The starting design is an antibody Fv that sits across the strands of a STAS/SEC14 domain-containing protein from Pirellulaceae, reaching the helices and loops beside them. Every structure and every effect on binding described here is computed by prediction, not measured.

Target: MSFALEFHDNGVFLVFADVVTDEQLLESDEGLYRHTYPEGLQFQLVDLSDVRDFQASHKTMRYLGEKDREFSQANGRQLIVVVAPTHGRANSIVWEVWAQDTSAEDPVLLTKIVDTHDEAFAWLKENGIEIT

Starting design: VH: DVQLQESGPSLVKPSQTLSLTCSVTGDDISKFRWSWIRKFPGNRLEYMGYVLSSDLKSYNPSLKSRISITRDTSKNQYYLDLNSVTTEDTATYYCANGFGYYWGQGTLVTVSA VL: DIVLTQSPATLSVTPGNSVSLSCRASQSVLSGLHWYQQKSHESPRLLIKASSDRASGIPSRFSGSGSGTDFTLSINSVETEDFGMYFCQQAFIFPFTFGGGTKLEIK

Predicted structure:
């Protein structure tokens, strides 16, 4: 198991490390959406900085994007920020496709890929999210 | 070979700050997850918190206002500060890498007047 | 926090026999359950990660099984060096938590 969830009242950190597979991504998605957020699910911070090998398929990434969109349409605006350092082992093309398919044009689901943890927090703050 | 070693005081007075150092050899602490875990008398283990390579820090909510985990990558060391200790903080303190393959030997810290 | 309940608290066994140790979680941790061994005056040693994956250098007589809420550590043909404490730990939802331990002792 190379991921863990850290719940906050208004969101969740998804921390991945080592090898990331489709199964782990599907498990993390199930875990984060079954949780009850006292202030609503306003953000996901996905930290990939310790990932050695990202083995996710395009099919799984599209499915997860659909699930994210469906949840946001039913429950309100959500921001998803991915910390994927450009010098790391994360596949930037897979994340670019995910961001396009998930769409920044969707008014209830915004996505961003950043290099650092500080950039992720800055983007959340710029969009009115304070982690509680 | 990766080795972790805890260092710091073995006796701390109530209300003071407990400060420990973990010195790491054989691996680079700027990468991966580095943790503090403690074992109370009676064999109860508590995961205190960790720091990631991104400098993201996660602290057990039971400790959140009292705990700080920091690192100095130039010394290959990371640190635990636990403020306002009581006798209930008496435990053996371990540093460990985030995969749990490597643990320090542990250091017993007694909190007593 | 996710509570892990280990049973039995103490298990007495004659070397050469096989045993099973139980860990139950208060809510599903999927496969995010690890097993550690700790002998007297030693640091914890990772045995099994992610429910069933044996850690590097761990003898094949150790095996893990289960998912969700019910997990088992099995030791086939216990050896004298196996006596000590065994802890389960969930690493699925932070804060990570440990079970209370099972003491394995010589009968």
């Amino acid at each position: 198991m190379s991921f863990a969830l850290e719940f906050h009242d208004n969101g969740v950190f998804l921390v991945f490390a080592d090898v990331v597979t489709d199964e782990q991504l599907l498990e993390s998605d199930e875990g984060l959406y079954r949780h009850t957020y006292p202030e609503g699910l306003q953000f996901q911070l996905v930290d990939l900085s310790d990932v050695r090998d990202f083995q996710a398929s395009h099919k799984t990434m599209r499915y997860l994007g659909e699930k994210d969109r469906e949840f946001s349409q039913a429950n309100g605006r959500q921001l998803i920020v991915v910390v994927a350092p450009t010098h790391g082992r994360a596949n930037s093309i897979v994340w670019e496709v995910w961001a396009q398919d998930t769409s920044a044009e969707d008014p209830v689901l915004l996505t961003k890929i950043v290099d650092t943890h500080d950039e992720a927090f800055a983007w959340l703050k710029e969009n009115g999210i304070e982690i509680t | 070979d990766v080795q972790l070693q805890e260092s710091g005081p073995s006796l701390v007075k109530p209300s003071q700050t407990l400060s420990l150092t973990c010195s790491v050899t054989g691996d680079d602490i700027s990468k991966f997850r580095w943790s503090w875990i403690r074992k109370f008398p009676g064999n109860r283990l508590e995961y205190m918190g960790y720091v990631l390579s991104s400098d993201l820090k996660s602290y057990n909510p039971s400790l959140k206002s009292r705990i700080s985990i920091t690192r100095d990558t130039s010394k290959n060391q990371y640190y635990l500060d636990l403020n306002s200790v009581t006798t209930e903080d008496t435990a053996t303190y371990y540093c460990a890498n985030g995969f749990g393959y490597y643990w320090g030997q542990g250091t017993l810290v007694t909190v007593s007047a | 926090d996710i509570v892990l309940t280990q049973s039995p608290a103490t298990l007495s066994v004659t070397p050469g026999n096989s045993v099973s140790l139980s860990c139950r979680a208060s809510q599903s941790v999927l496969s995010g359950l690890h097993w550690y061994q700790q002998k007297s005056h030693e640091s914890p040693r990772l045995l099994i990660k992610a429910s069933s994956d044996r850690a590097s250098g761990i003898p094949s007589r150790f095996s893990g099984s289960g998912s969700g809420t019910d997990f088992t550590l099995s030791i086939n043909s216990v050896e004298t060096e196996d006596f000590g404490m065994y802890f389960c730990q969930q690493a699925f939802i932070f804060p990570f938590t440990f079970g209370g331990g099972t003491k394995l002792e010589i009968k």

Binder residues carry H: for the heavy chain or L: for the light chain, and target residues have no prefix. Numbering runs sequentially along each chain rather than following an antibody scheme.

In CDR-L3, L:Phe92 and L:Phe94 form backbone hydrogen bonds with Leu5 of a target strand, while the loop's side chains cover Phe3 through Phe7. In CDR-H2, serines hydrogen-bond to Glu6, Asp47, Ser49 and Asp50, H:Leu52 rests on Val15 and Asp47, and H:Leu56 lies against Phe13 and His117. This is the first working design, the one on which substitutions are made and against which they are judged.

What happens with H:K31G, H:L56F and L:G32Q together? The modelled interaction gets weaker, and the working design stays. H:Phe56 trades His117 for Phe121, L:Gln32 reaches Phe3 and hydrogen-bonds to Glu27, and H:Gly31 only grazes Asp50. The pose shifts, and CDR-H2 loses hydrogen bonds to Asp47 and Ser49. Those losses may outweigh the gains, but no single substitution can be blamed.

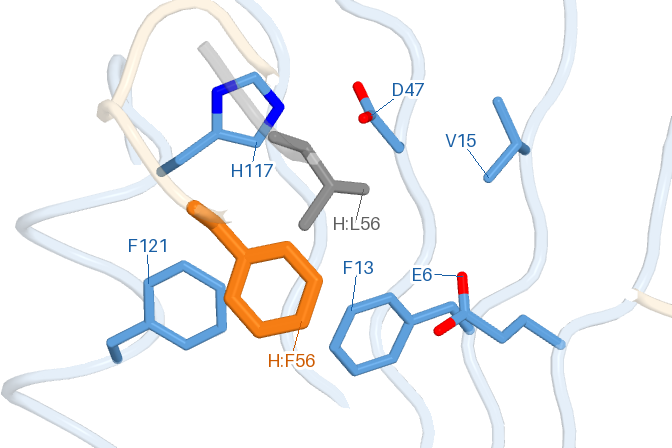
H:L56F near Glu6, Phe13, Val15, Asp47, His117 and Phe121, with the old side chain gray, the new one orange and target residues blue. Throughout, dashed lines are the polar contacts of just the one model drawn; the description keeps to bonds found in a majority of the models.

How does H:L56F fare alongside H:S53T and L:F94I? The predicted effect is positive, and this becomes the working design. H:Phe56 now nestles among His8, Phe13, Phe121 and Ile131, a largely hydrophobic patch suited to an aromatic ring. H:Thr53 leaves Ser49 and Asp50 to lie against Phe121. L:Ile94 keeps the backbone bond to Leu5 and adds contact with Ala4. In the shifted pose, H:Arg33 forms a salt bridge with Asp47 and H:Tyr50 hydrogen-bonds to Glu6. The gain belongs to the combination.

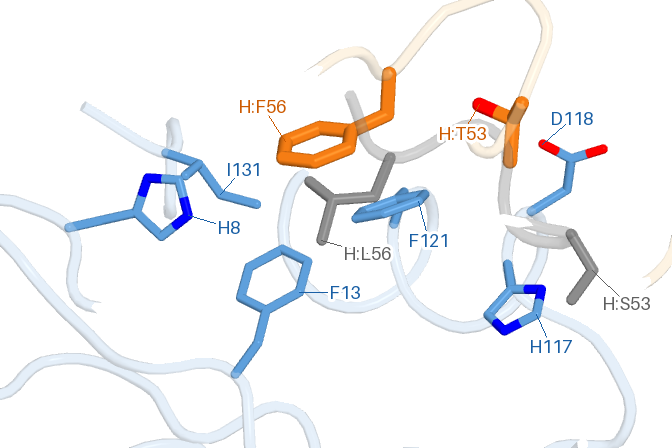
H:L56F and H:S53T near His8, Phe13, His117, Asp118, Phe121 and Ile131, with the old binder laid onto the new pose.

What comes of combining H:Y50L, L:A91S and L:I94F? The set is predicted to be very damaging and is dropped. H:Leu50 has no hydroxyl to offer Glu6 and loses steady contact with the target. L:Phe94 gives up Ala4, while L:Ser91 stays marginal. As the pose moves, H:Arg33 leaves Asp47 for Asp18. Several of these changes could contribute.

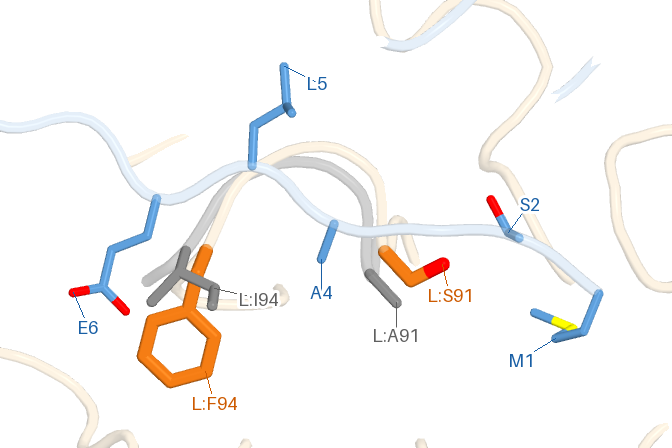
L:I94F and L:A91S beside Met1, Ser2, Ala4, Leu5 and Glu6.

And L:I94F on its own? It is predicted to diminish binding sharply, so L:Ile94 stays. The ring preserves the Leu5 backbone bond and the Glu6 contact but misses Ala4, and H:Arg33 loses both Val15 and its Asp47 salt bridge. This isolates the position: a compact, branched side chain seems to seat the loop better, with consequences that extend to the heavy chain.

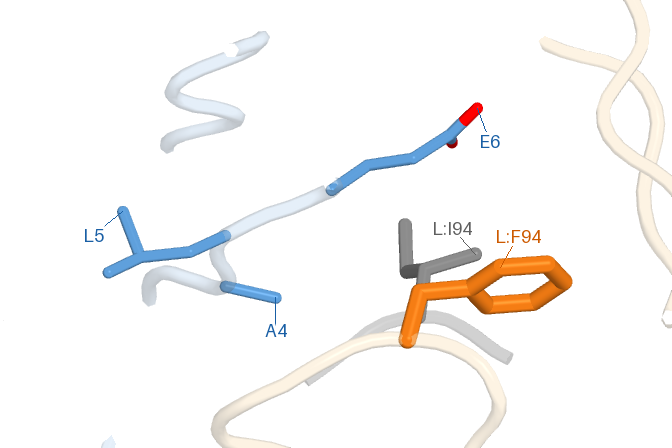
L:I94F beside Ala4, Leu5 and Glu6.

What if L:I94F comes with L:L30A and L:I93L? The modelled interaction is again much weaker than the working design's, and nothing is kept. The short L:Ala30 hardly reaches Glu27, L:Leu93 holds Phe7 but releases Leu5, and L:Phe94 misses Ala4. Since L:I94F is costly alone, this design says little about its companions.

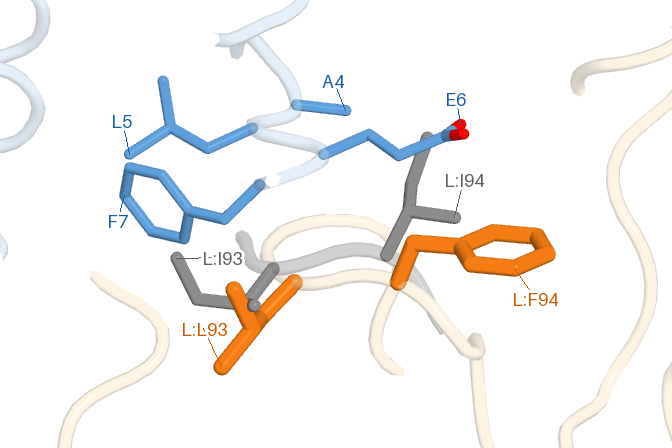
L:I94F and L:I93L along Ala4, Leu5, Glu6 and Phe7.

Where do H:L52V, L:L30D and L:I93P lead? The predicted effect is strongly negative, and the design is set aside. It cannot be placed reliably on the target, so there are no new contacts to read. In the working design, H:Leu52 covers His117 and Phe121, L:Leu30 meets Glu27, and L:Ile93 covers Leu5 and Phe7. Shorter reach from valine, repulsion between aspartate and Glu27, and proline's constraint on the backbone are all plausible causes.

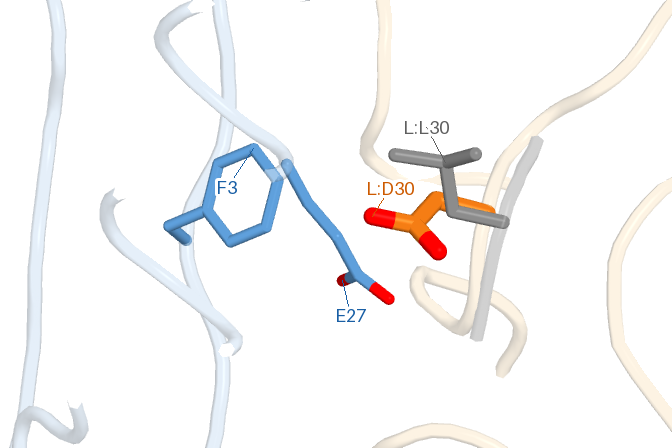
L:L30D near Phe3 and Glu27, with the variant laid onto the earlier design's pose.

How does CDR-H2 respond to H:Y50L, H:L52I and H:F56M? The modelled interaction gets far weaker, leaving the working design in place. H:Leu50 loses Glu6, H:Ile52 keeps His117 but not Phe121, and H:Met56 retains Phe13 and Phe121 without His8 or Ile131. All the new side chains are hydrophobic, which suggests that shape and hydrogen bonding matter here too.

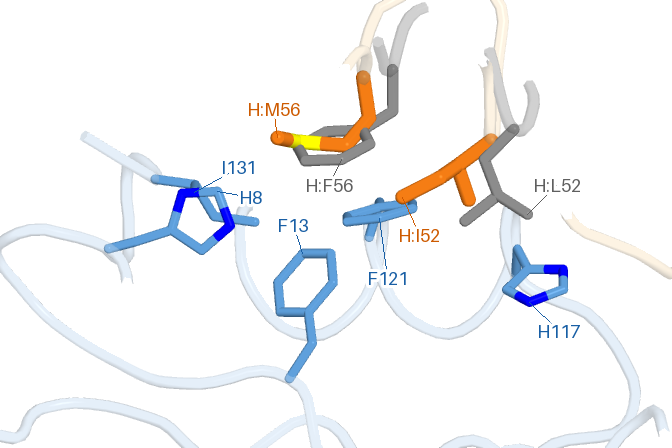
H:F56M and H:L52I among His8, Phe13, His117, Phe121 and Ile131.

What does L:F92Y do alone? It is predicted to boost binding and joins the working design. Tyrosine preserves the packing against Phe3 and Leu5 and the backbone bond to Leu5, and it also touches Met1. Keeping the ring while extending its reach may explain the gain, although no hydrogen bond from the added hydroxyl is seen.

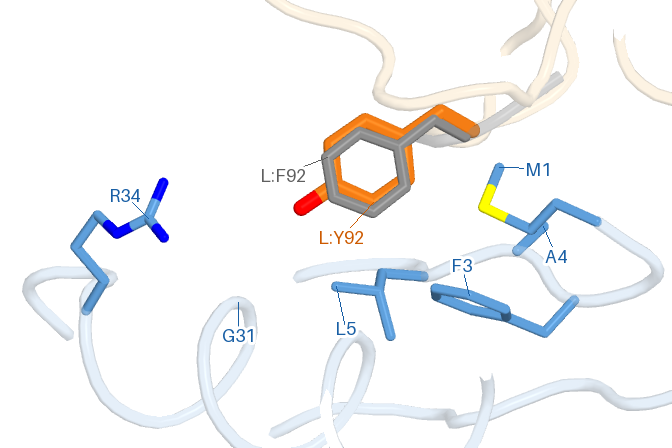
L:F92Y near Met1, Phe3, Ala4, Leu5, Gly31 and Arg34.

What follows from L:G32Y, L:Y92W and L:F96Y? Predicted binding falls steeply, and none is adopted. L:Tyr32 meets Phe3, Gln24 and Glu27, hydrogen-bonding to the last. L:Trp92 exchanges Met1 for Gly31, while L:Tyr96 stays on Ala4. Elsewhere, L:Leu30 and L:Ala50 lose Met1, and H:Phe99 loses Ala4. The added bulk may disturb the fit despite making new contacts.

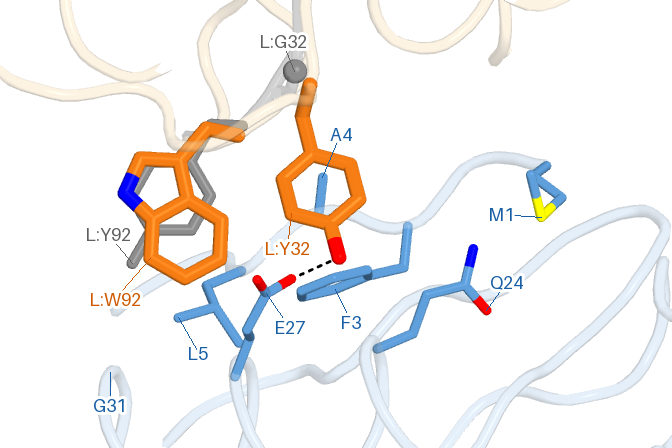
L:Y92W and L:G32Y near Met1, Phe3, Ala4, Leu5, Gln24, Glu27 and Gly31.

What is the effect of L:A91P? It is predicted to be highly damaging, so alanine remains. Both residues merely brush the target around Phe3 and Ala4, but with proline, L:Ile94 loses Ala4, and L:Tyr92 and L:Leu30 lose Met1. Proline restricts the backbone and lacks an amide hydrogen, so it may distort the loop that presents its neighbours.

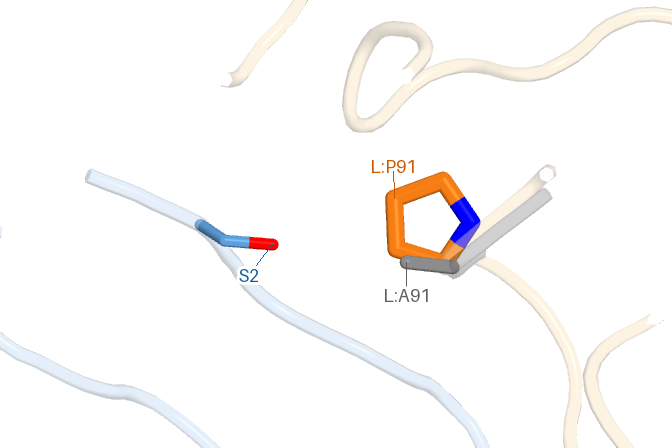
L:A91P beside Ser2.

How do H:K31G, H:F32H and L:S31K perform as a group? They are predicted to be advantageous and are all carried into the working design. H:Phe32 lay against Ser49 and Asp50, whereas H:His32 hydrogen-bonds to Asp50, a sensible pairing of a polar ring with a carboxylate. H:Gly31 remains peripheral, and L:Lys31 has no lasting target contact. The histidine offers the clearest explanation, but it is not tested alone.

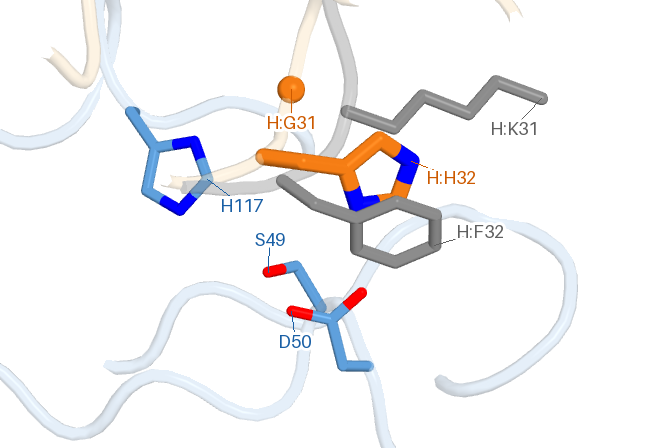
H:F32H and H:K31G near Ser49, Asp50 and His117.

What about H:Y50F, L:L30F and L:Y92A? The modelled interaction weakens, and the design is not kept. Without the hydroxyl, H:Phe50 lets go of Glu6. L:Ala92 keeps only the backbone bond, while L:Phe30 moves from Glu27 onto Phe3, Leu5 and Gly31, perhaps partly replacing the missing ring. The pose also shifts, breaking the links from H:His32 to Asp50 and from H:Arg33 to Asp47.

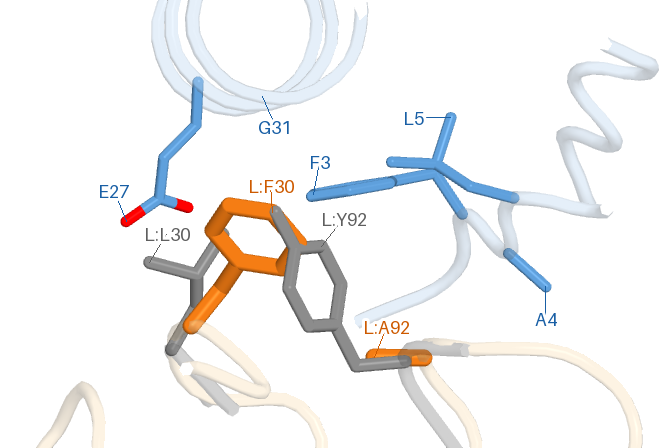
L:L30F and L:Y92A near Phe3, Ala4, Leu5, Glu27 and Gly31.

How do H:Y50R, L:K31N and L:K49Y turn out? Their predicted effect is heavily negative, so the working design stands. Although its charge complements Glu6, H:Arg50 only skims that residue and Val15. L:Asn31 grazes Met1, and the framework substitution L:K49Y removes a salt bridge to Asp18. In the altered pose, H:Leu52 leaves His117 and Phe121, and H:His32 loses its bond to Asp50. An opposite charge nearby does not guarantee a salt bridge.

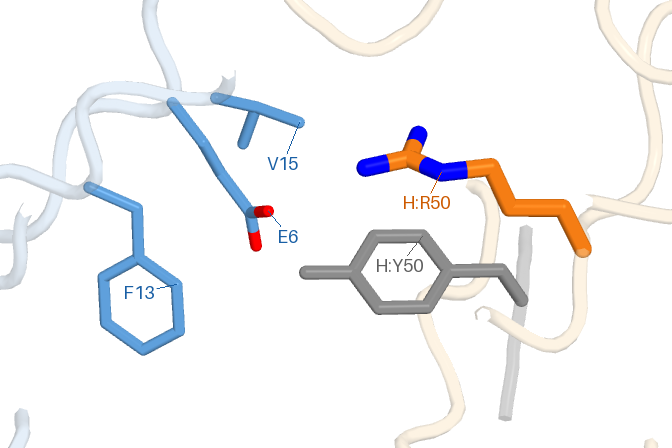
H:Y50R beside Glu6, Phe13 and Val15.

What does H:Y101D change? It is predicted to be tolerated, with essentially no difference, and the working design keeps tyrosine. The hydrogen bond from H:Tyr101 to Asp18 disappears, and aspartate finds no stable partner on the target. That bond apparently contributes little.

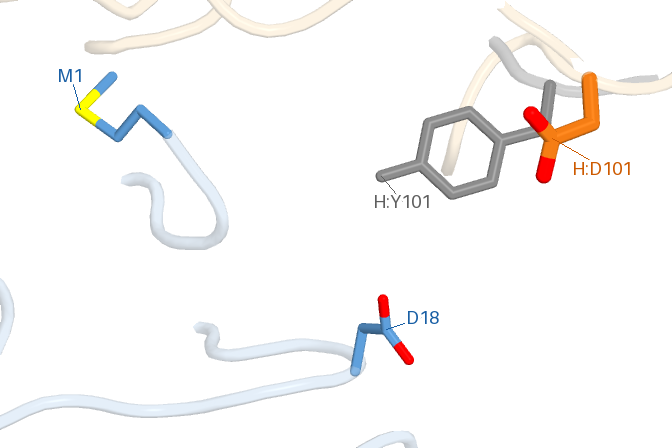
H:Y101D near Met1 and Asp18.

How does L:Y92M compare? It is predicted to diminish binding and is not adopted. Methionine maintains the backbone bond to Leu5 but no longer packs against Phe3 or Leu5. The bond from H:Tyr101 to Asp18 also goes, but since that seems dispensable, the lost ring packing is the likelier cause.

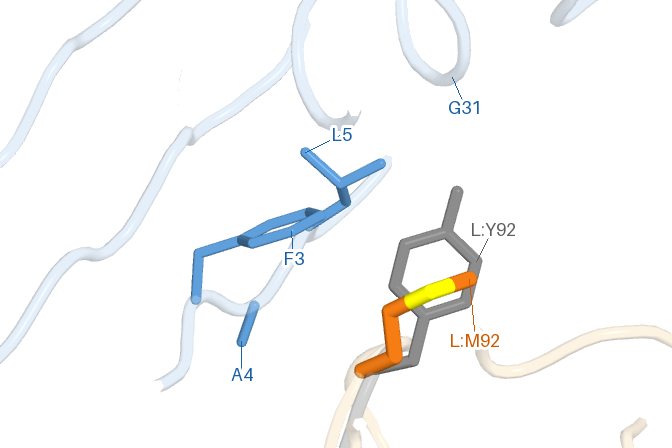
L:Y92M near Phe3, Ala4, Leu5 and Gly31.

The best design overall carries H:K31G, H:F32H, H:S53T, H:L56F, L:S31K, L:F92Y and L:F94I. It is predicted to bind much more strongly than the starting design, with a confidently modelled interface.

Final design: VH: DVQLQESGPSLVKPSQTLSLTCSVTGDDISGHRWSWIRKFPGNRLEYMGYVLTSDFKSYNPSLKSRISITRDTSKNQYYLDLNSVTTEDTATYYCANGFGYYWGQGTLVTVSA VL: DIVLTQSPATLSVTPGNSVSLSCRASQSVLKGLHWYQQKSHESPRLLIKASSDRASGIPSRFSGSGSGTDFTLSINSVETEDFGMYFCQQAYIIPFTFGGGTKLEIK

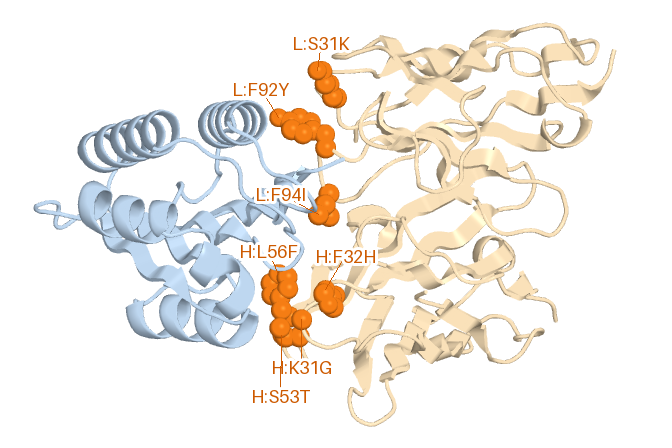
The whole final complex, with the target pale blue, the binder pale orange and side chains that differ from the start as orange spheres.

Against this target, the predictions favor a CDR-L3 that pairs its backbone with Leu5 and covers the surrounding strand. The clearest preferences, each backed by a single substitution, are isoleucine over phenylalanine at L:94, tyrosine over phenylalanine or methionine at L:92, and alanine over proline at L:91. L:Ile93 and L:Phe96 complete the hydrophobic cover.

On the heavy chain, where the evidence comes mostly from combinations, the predictions favor H:Phe56 against Phe13, Phe121 and Ile131, with H:Leu52 and H:Thr53 on the adjoining helix. The target's acidic residues are met by hydrogen-bond donors or positive charges: H:Tyr50 and H:Ser58 at Glu6, H:Arg33 at Asp47, H:His32 at Asp50, and L:Lys49 at Asp18, where H:Tyr101 appears optional.

The predictions also argue for caution about proline in CDR-L3, larger residues in place of L:Gly32, and replacing H:Tyr50. Every design with one of these changes fares worse, though usually with other substitutions present. A new contact appears to be worth having only when the strand packing and the acidic pairings survive it.